Minibinder variants against an HTH cro/C1-type domain-containing protein

A lone phenylalanine sits among leucines at this site on the target, an HTH cro/C1-type domain-containing protein. Charged side chains and the C-terminal tail lie around this nonpolar patch. All structures and binding outcomes here come from computational prediction, and none has been measured.

Target sequence: MQNGRMHNRIALFRNDRNVSRRELAEAVGVNPQTIGYLERGDYNPSLELGLKIAAYFDVPVDLIFSLAPFPSLTDALRRAGDA

Starting binder, 93 residues: SEAAKKELKEIHKIALSFLKSFLKRAGKSKKKIKKLAKEFNKLADAHVKNMTKETAKAVSKFLTKYIFKPQGLKSPRLRRKRTLFRLAFRQFV

Computed backbone of the complex, before any changes:
């Protein structure tokens, strides 16, 4: 359900870097099934796990996790071009 | 499809705007920016027309050379924007 749901871009970053769920899981100390659950939004990660995932991709946490829905990538790209 | 081509054209238009902004902030001259923008449009138009792996790779290679590969980008804001741009563009090439 929507209540308490955290939005994420884990799959997006993982595919961009050509990283399997297994590879990411190994790096952050969980099993691959946990990565799958997180990607689908089945539950929220702990703060520590969220920070480890963001660090793995070397991106600020707010680019990969959000309490609010992410803007579309097209809209984000428009803002990047305007700056 | 026609819907896919229309969306790709819009993404290329946005990418062009970002390319110009990024090159300006990287200190490139207006003349150089105009030349590179023209080259990008040529590659992008070819991809919209043909939509092959080869034309997609040509666009991607261009953006990698001028946007993604250059080092020394000190602005966290600009690095953040580059990251978002890469994610968005990868969906369409």
């Amino acid at each position: 359900m929507q209540n308490g749901r955290m939005h994420n871009r884990i799959a997006l970053f993982r595919n961009d870097r050509n990283v399997s769920r297994r590879e990411l899981a190994e790096a952050v100390g969980v099993n691959p099934q946990t990565i799958g659950y997180l990607e689908r939004g089945d539950y929220n990660p702990s703060l520590e796990l969220g920070l480890k995932i963001a660090a793995y991709f070397d991106v600020p946490v707010d680019l990969i996790f959000s309490l609010a829905p992410f803007p579309s990538l097209t809209d984000a790209l428009r803002r990047a071009g305007d700056a | 499809s026609e819907a896919a081509k229309k969306e790709l054209k819009e993404i290329h238009k946005i990418a062009l705007s970002f390319l110009k902004s990024f090159l300006k902030r990287a200190g490139k001259s207006k003349k150089k920016i105009k030349k590179l923008a023209k080259e990008f449009n040529k590659l992008a138009d070819a991809h919209v027309k043909n939509m092959t792996k080869e034309t997609a790779k040509a666009v991607s290679k261009f953006l990698t050379k001028y946007i993604f590969k250059p080092q020394g980008l000190k602005s966290p804001r600009l690095r953040r924007k580059r990251t978002l741009f890469r994610l968005a563009f990868r969906q369409f090439v």

At the start, binder helix 4 covers target L12, F13, L63, L73 and L77, while helix 1 runs along the target from T74 to the tail. Each step mutates the baseline, meaning the best binder so far.

Step 1 changes S to Q at position 17, R to I at 90 and Q to Y at 91, for a large predicted gain. I90 gives up a salt bridge to target D16 but rests against L12, N15 and D16, and Y91 reaches target L12 as well as L73. Q17 makes no lasting contact. Better coverage of the leucines may explain the gain, though no mutation is isolated. All three enter the baseline.

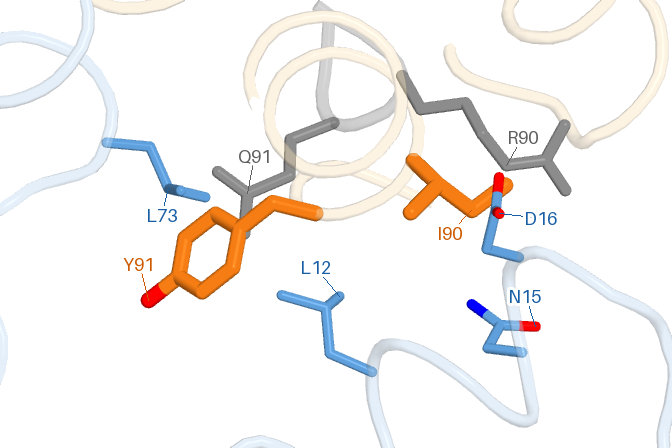
R to I at 90 and Q to Y at 91, with old side chains gray, new ones orange and target L12, N15, D16 and L73 blue. Each close-up shows one of several predicted models, with close polar atoms joined by dashes; some don't hold up in repeat predictions, and the text doesn't count them.

Step 2, L to P at position 78 with R to K at 86, comes out far behind in the prediction. L78 lay against target A83, and R86 paired with target D16. The variant cannot be placed reliably, perhaps because proline disturbs helix 4.

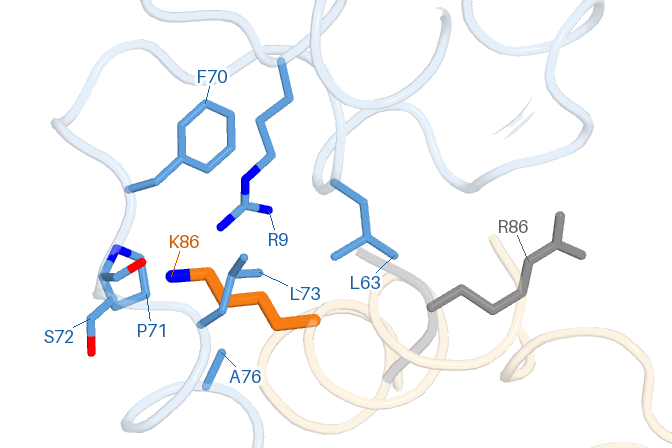
R to K at 86, overlaid on the earlier pose, with target R9, L63, F70, P71, S72, L73 and A76.

Step 3 takes E to R at position 10, L to F at 87 and I to W at 90, and badly underperforms in silico. The binding geometry becomes uncertain. Arginine may repel target R78, formerly the partner of E10, and the rings may crowd target L12 and F13.

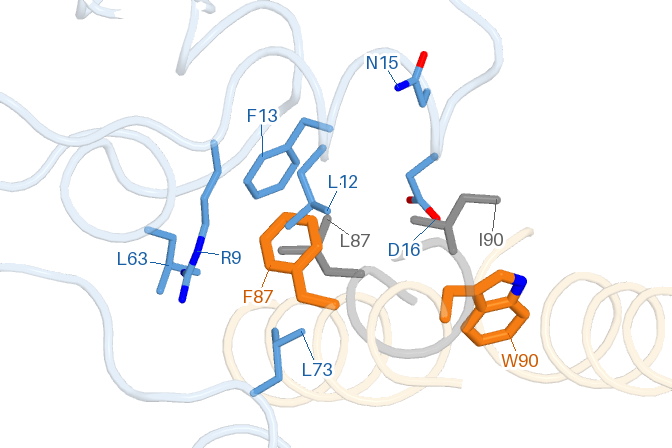
L to F at 87 and I to W at 90, with target R9, L12, F13, N15, D16, L63 and L73.

Step 4 pairs R to A at position 77 with R to K at 86 and gives a predicted loss. Alanine drops the contact with target A83, and lysine fails to keep the salt bridge to target D16, possibly because its reach is shorter.

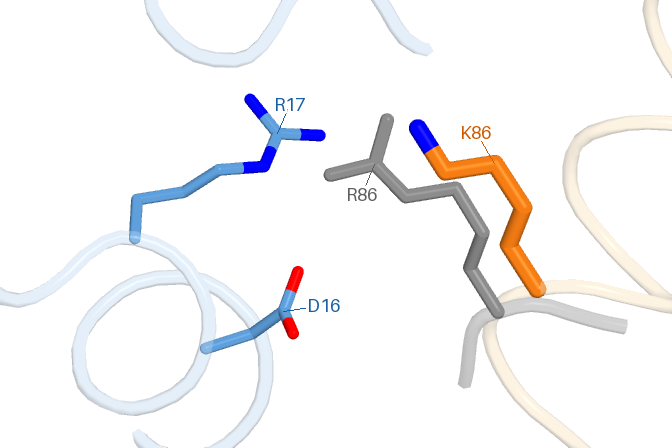
R to K at 86, with target D16 and R17.

In step 5, I to Y at position 67 is predicted to be helpful. The isoleucine, on helix 3, had no persistent target contact, whereas tyrosine hydrogen-bonds to the backbone of target D82. Binder R77 and K81 also gain backbone bonds to the tail, suggesting that it is held more firmly. Y67 joins the baseline.

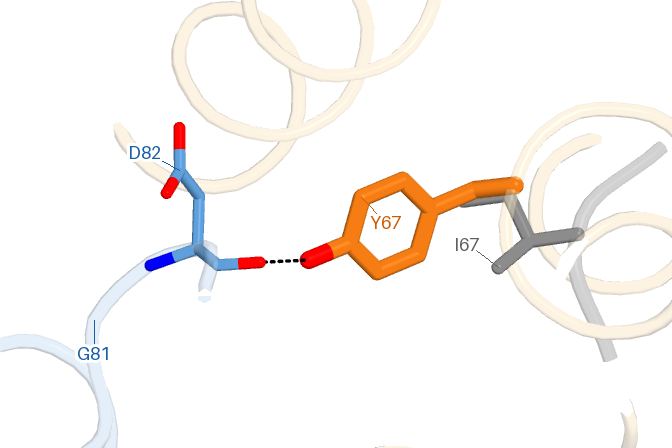
I to Y at 67, with target G81 and D82.

Step 6, R to A at position 77 alone, is predicted to be harmless, with no real change. Hydrogen bonds to the backbone of target A80 and A83 disappear, so they seem dispensable. This points to K86 as the likelier cost in step 4, although the background differs. The baseline keeps R77.

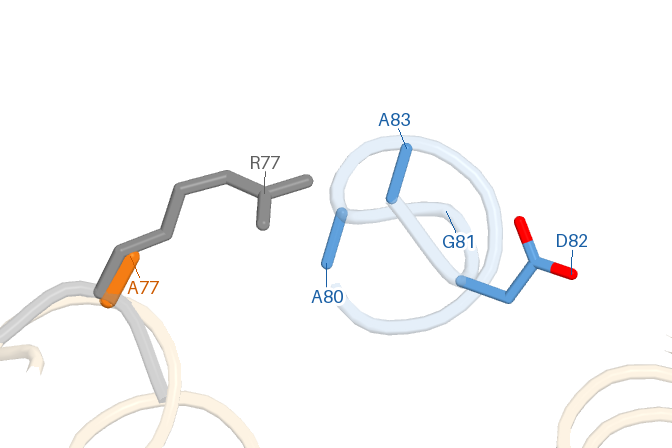
R to A at 77, with target A80, G81, D82 and A83.

With E to R at position 7 and R to P at 25, step 7 is expected to be a much weaker binder. The hydrogen bond from E7 to target T74 and the salt bridge from R25 to target D82 both vanish. Proline may also distort helix 1.

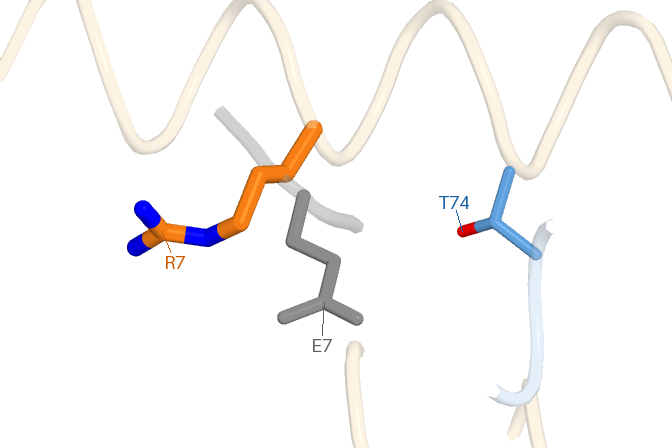
E to R at 7, with target T74.

Step 8 combines R to P at position 25, R to E at 77 and F to N at 85, and the predicted loss is large. The bridge to target D82 goes again, E77 only grazes target A83, and N85 scarcely reaches target L77, which phenylalanine covered. Both polar and nonpolar losses could contribute.

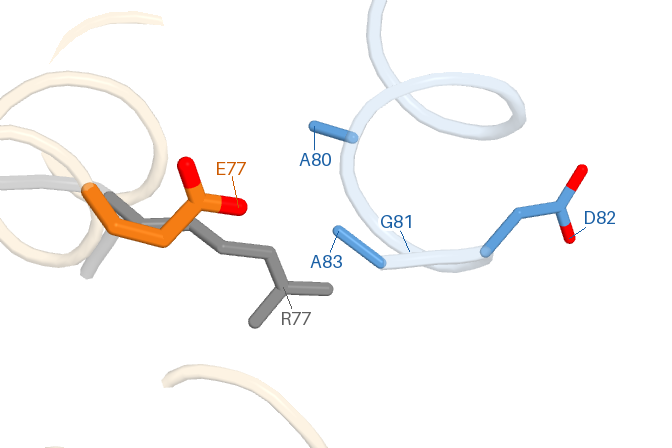
R to E at 77, with target A80, G81, D82 and A83.

Step 9, Y to F at position 67 and L to K at 84, falls far behind in the prediction. No dependable complex emerges. Phenylalanine lacks a hydroxyl for the bond to target D82, and lysine would bring charge to where leucine met target A76 and L77.

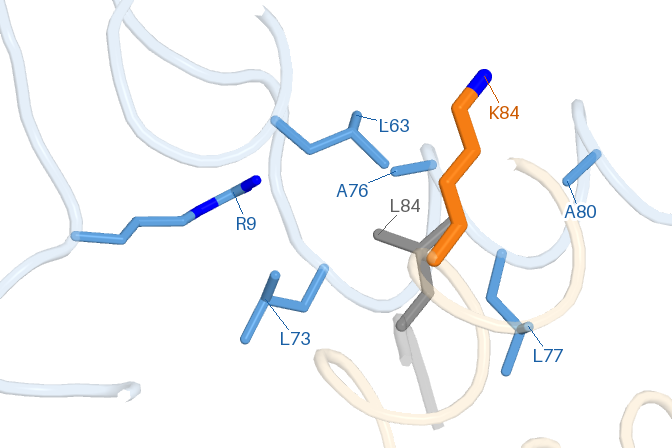
L to K at 84, with target R9, L63, L73, A76, L77 and A80.

Step 10 mutates K to Y at position 53, R to L at 80 and L to F at 87, a set predicted to be very harmful. Y53 loses the hydrogen bonds to target N15 and N18. L80 still touches target L63 but cannot pair with D62, and F87 keeps target L12 and L73 while losing F13. Any of these could matter.

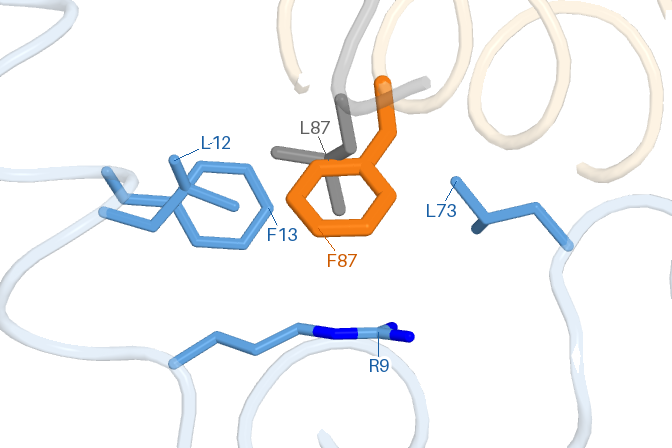
L to F at 87, with target R9, L12, F13 and L73.

In step 11, E to V at position 7, F to L at 18 and R to N at 25 strongly underperform in silico. V7 and N25 lose the links to target T74 and D82, and L18 merely brushes target A80, where the ring had covered G81 and D82. The binder shifts, and its E10 separates from target R78.

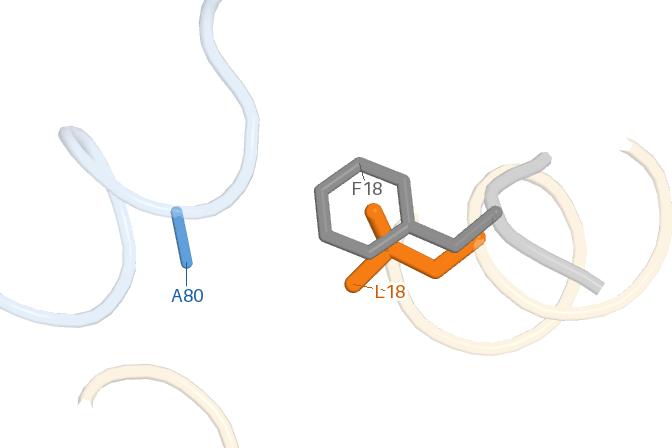
F to L at 18, with target A80 and the old binder overlaid on the new pose.

Step 12 changes K to R at position 81 and L to K at 87, for a large predicted loss. K81 bonded to the backbone of target G81 and D82, and L87 nestled among target L12, F13 and L73. The new arrangement is unresolved, but burying lysine in that patch is plausibly costly.

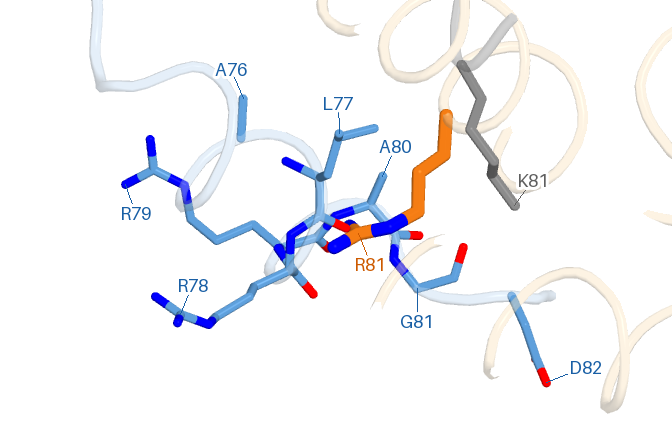
K to R at 81, overlaid on the earlier pose, with target A76 through D82.

Step 13, R to A at position 25, is expected to bind much more weakly. The salt bridge to target D82 is removed, and binder F18 and S21 let go of that residue too. Since this mutation stands alone, it suggests that R25 organizes the whole grip on the aspartate.

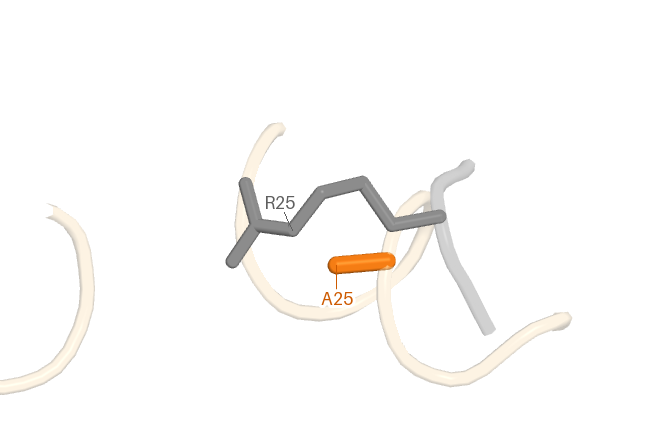
R to A at 25, with the old binder overlaid on the new pose.

Step 14 takes I to S at position 14 and L to Y at 87, and lands far behind in the prediction. There is no trustworthy placement to inspect. Serine offers little to replace the isoleucine against target R78, and tyrosine may be too bulky beside target F13.

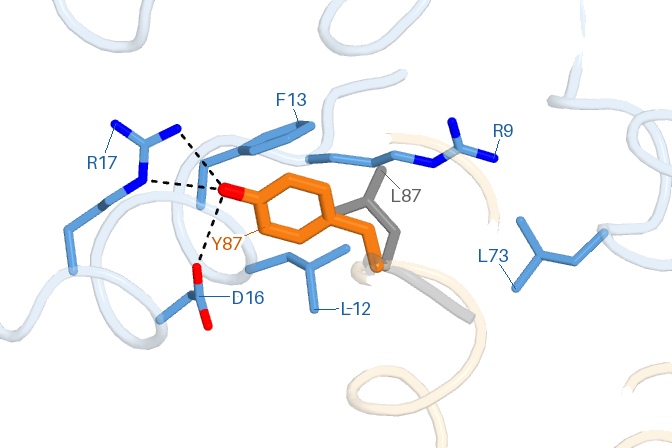
L to Y at 87, with target R9, L12, F13, D16, R17 and L73.

In step 15, I to Y at position 14, R to E at 77 and L to R at 87 are predicted to be severely harmful. The old residues met target R78, the tail and the nonpolar patch, respectively, and the new contacts cannot be assigned. Charge in the patch is again a possible cause.

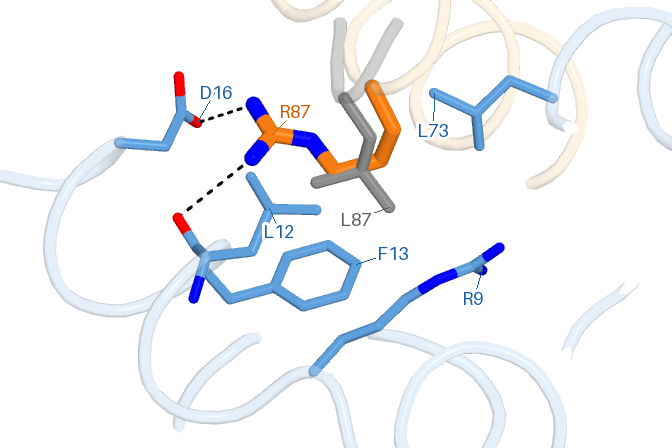
L to R at 87, with target R9, L12, F13, D16 and L73.

Step 16 combines E to I at position 10, R to M at 80 and L to Y at 84, and underperforms in silico by a wide margin. Y84 adds target L63 and L73 to its contacts, and M80 adds target P60. However, the salt bridges to target R78 and D62 are gone, and the extra packing apparently does not compensate.

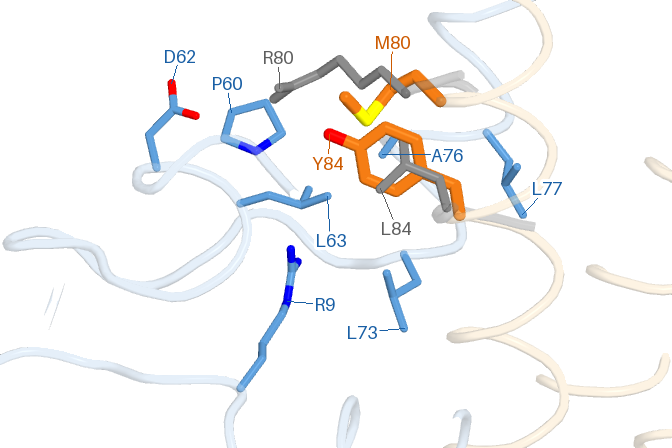
L to Y at 84 and R to M at 80, with target R9, P60, D62, L63, L73, A76 and L77.

Step 17, T to D at position 64 and Y to Q at 91, comes out ahead in the prediction. Neither residue at 64 holds a target contact, and Q91 keeps target L73 while giving up L12. Binder R86 and L87 settle against target D16, but the contacts do not clearly explain the gain. Both mutations enter the baseline, so the tyrosine from step 1 appears unnecessary here.

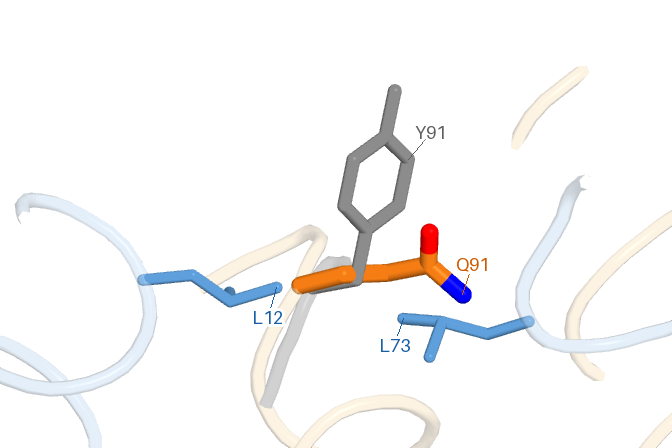
Y to Q at 91, with target L12 and L73.

In step 18, R to V at position 25 brings a large predicted loss. Valine cannot form the salt bridge to target D82, and binder F18 again leaves that residue. As with alanine, the likely problem is the missing long, positive side chain.

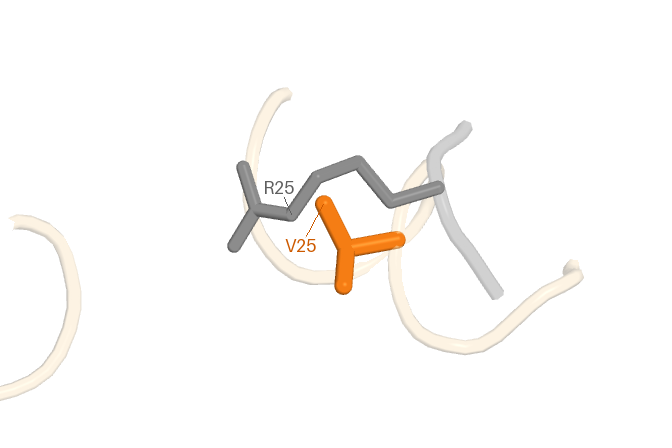
R to V at 25, with the old binder overlaid on the new pose.

Step 19 changes F to Y at position 18, R to K at 77 and L to R at 84, giving what is expected to be a far weaker binder. Its position on the target is uncertain. F18 and R77 touched the tail, while L84 lay on target A76 and L77, a surface that probably suits arginine poorly.

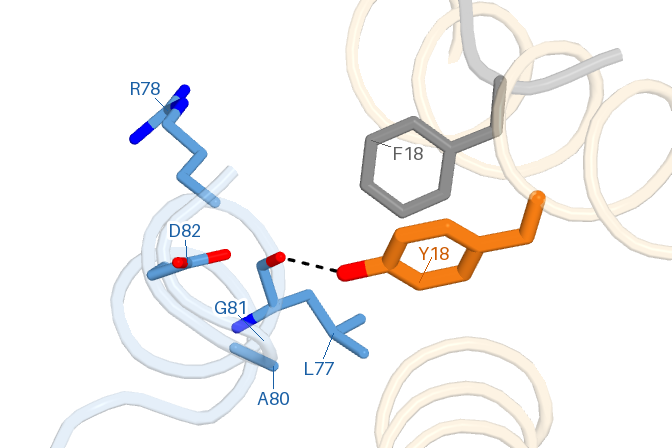
F to Y at 18, with target L77, R78, A80, G81 and D82.

The best design overall is the one from step 17, which is far ahead of the start in the prediction and has a confidently modelled interface. It carries S to Q at position 17, T to D at 64, I to Y at 67 and R to I at 90.

Final sequence: SEAAKKELKEIHKIALQFLKSFLKRAGKSKKKIKKLAKEFNKLADAHVKNMTKETAKAVSKFLDKYYFKPQGLKSPRLRRKRTLFRLAFIQFV

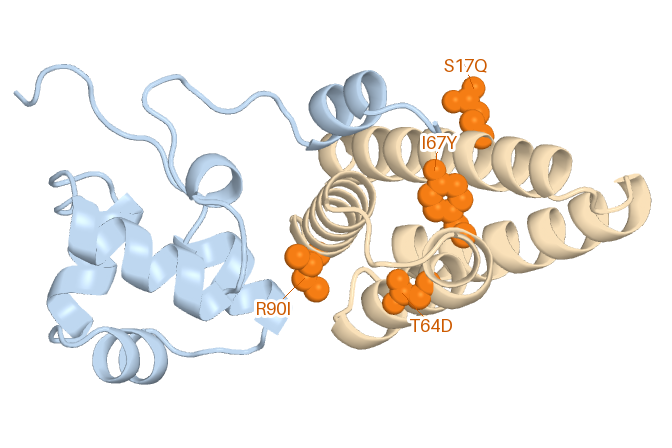
The final complex, with the target pale blue, the binder pale orange and side chains that differ from the start as orange spheres.

The predictions favor a nonpolar face on binder helix 4, with L87 against target L12, F13 and L73, and binder L84 and F85 against target L77. Leucine looks safest at 84 and 87. Every variant with a ring or a charge at either position falls far behind, though each carries other mutations too. Isoleucine at 90 is favored as part of a group.

Around that face, the predictions favor polar side chains long enough to reach their partners. The clearest evidence concerns target D82, which takes a salt bridge from binder R25 and a backbone hydrogen bond from binder Y67. Combined mutations also support keeping binder E10, R80 and R86 opposite target R78, D62 and D16, respectively, while binder position 77 tolerates alanine. The changes to avoid are prolines in the contacting helices, charge or extra bulk in the leucine patch, and trading these four salt bridges for nonpolar contact.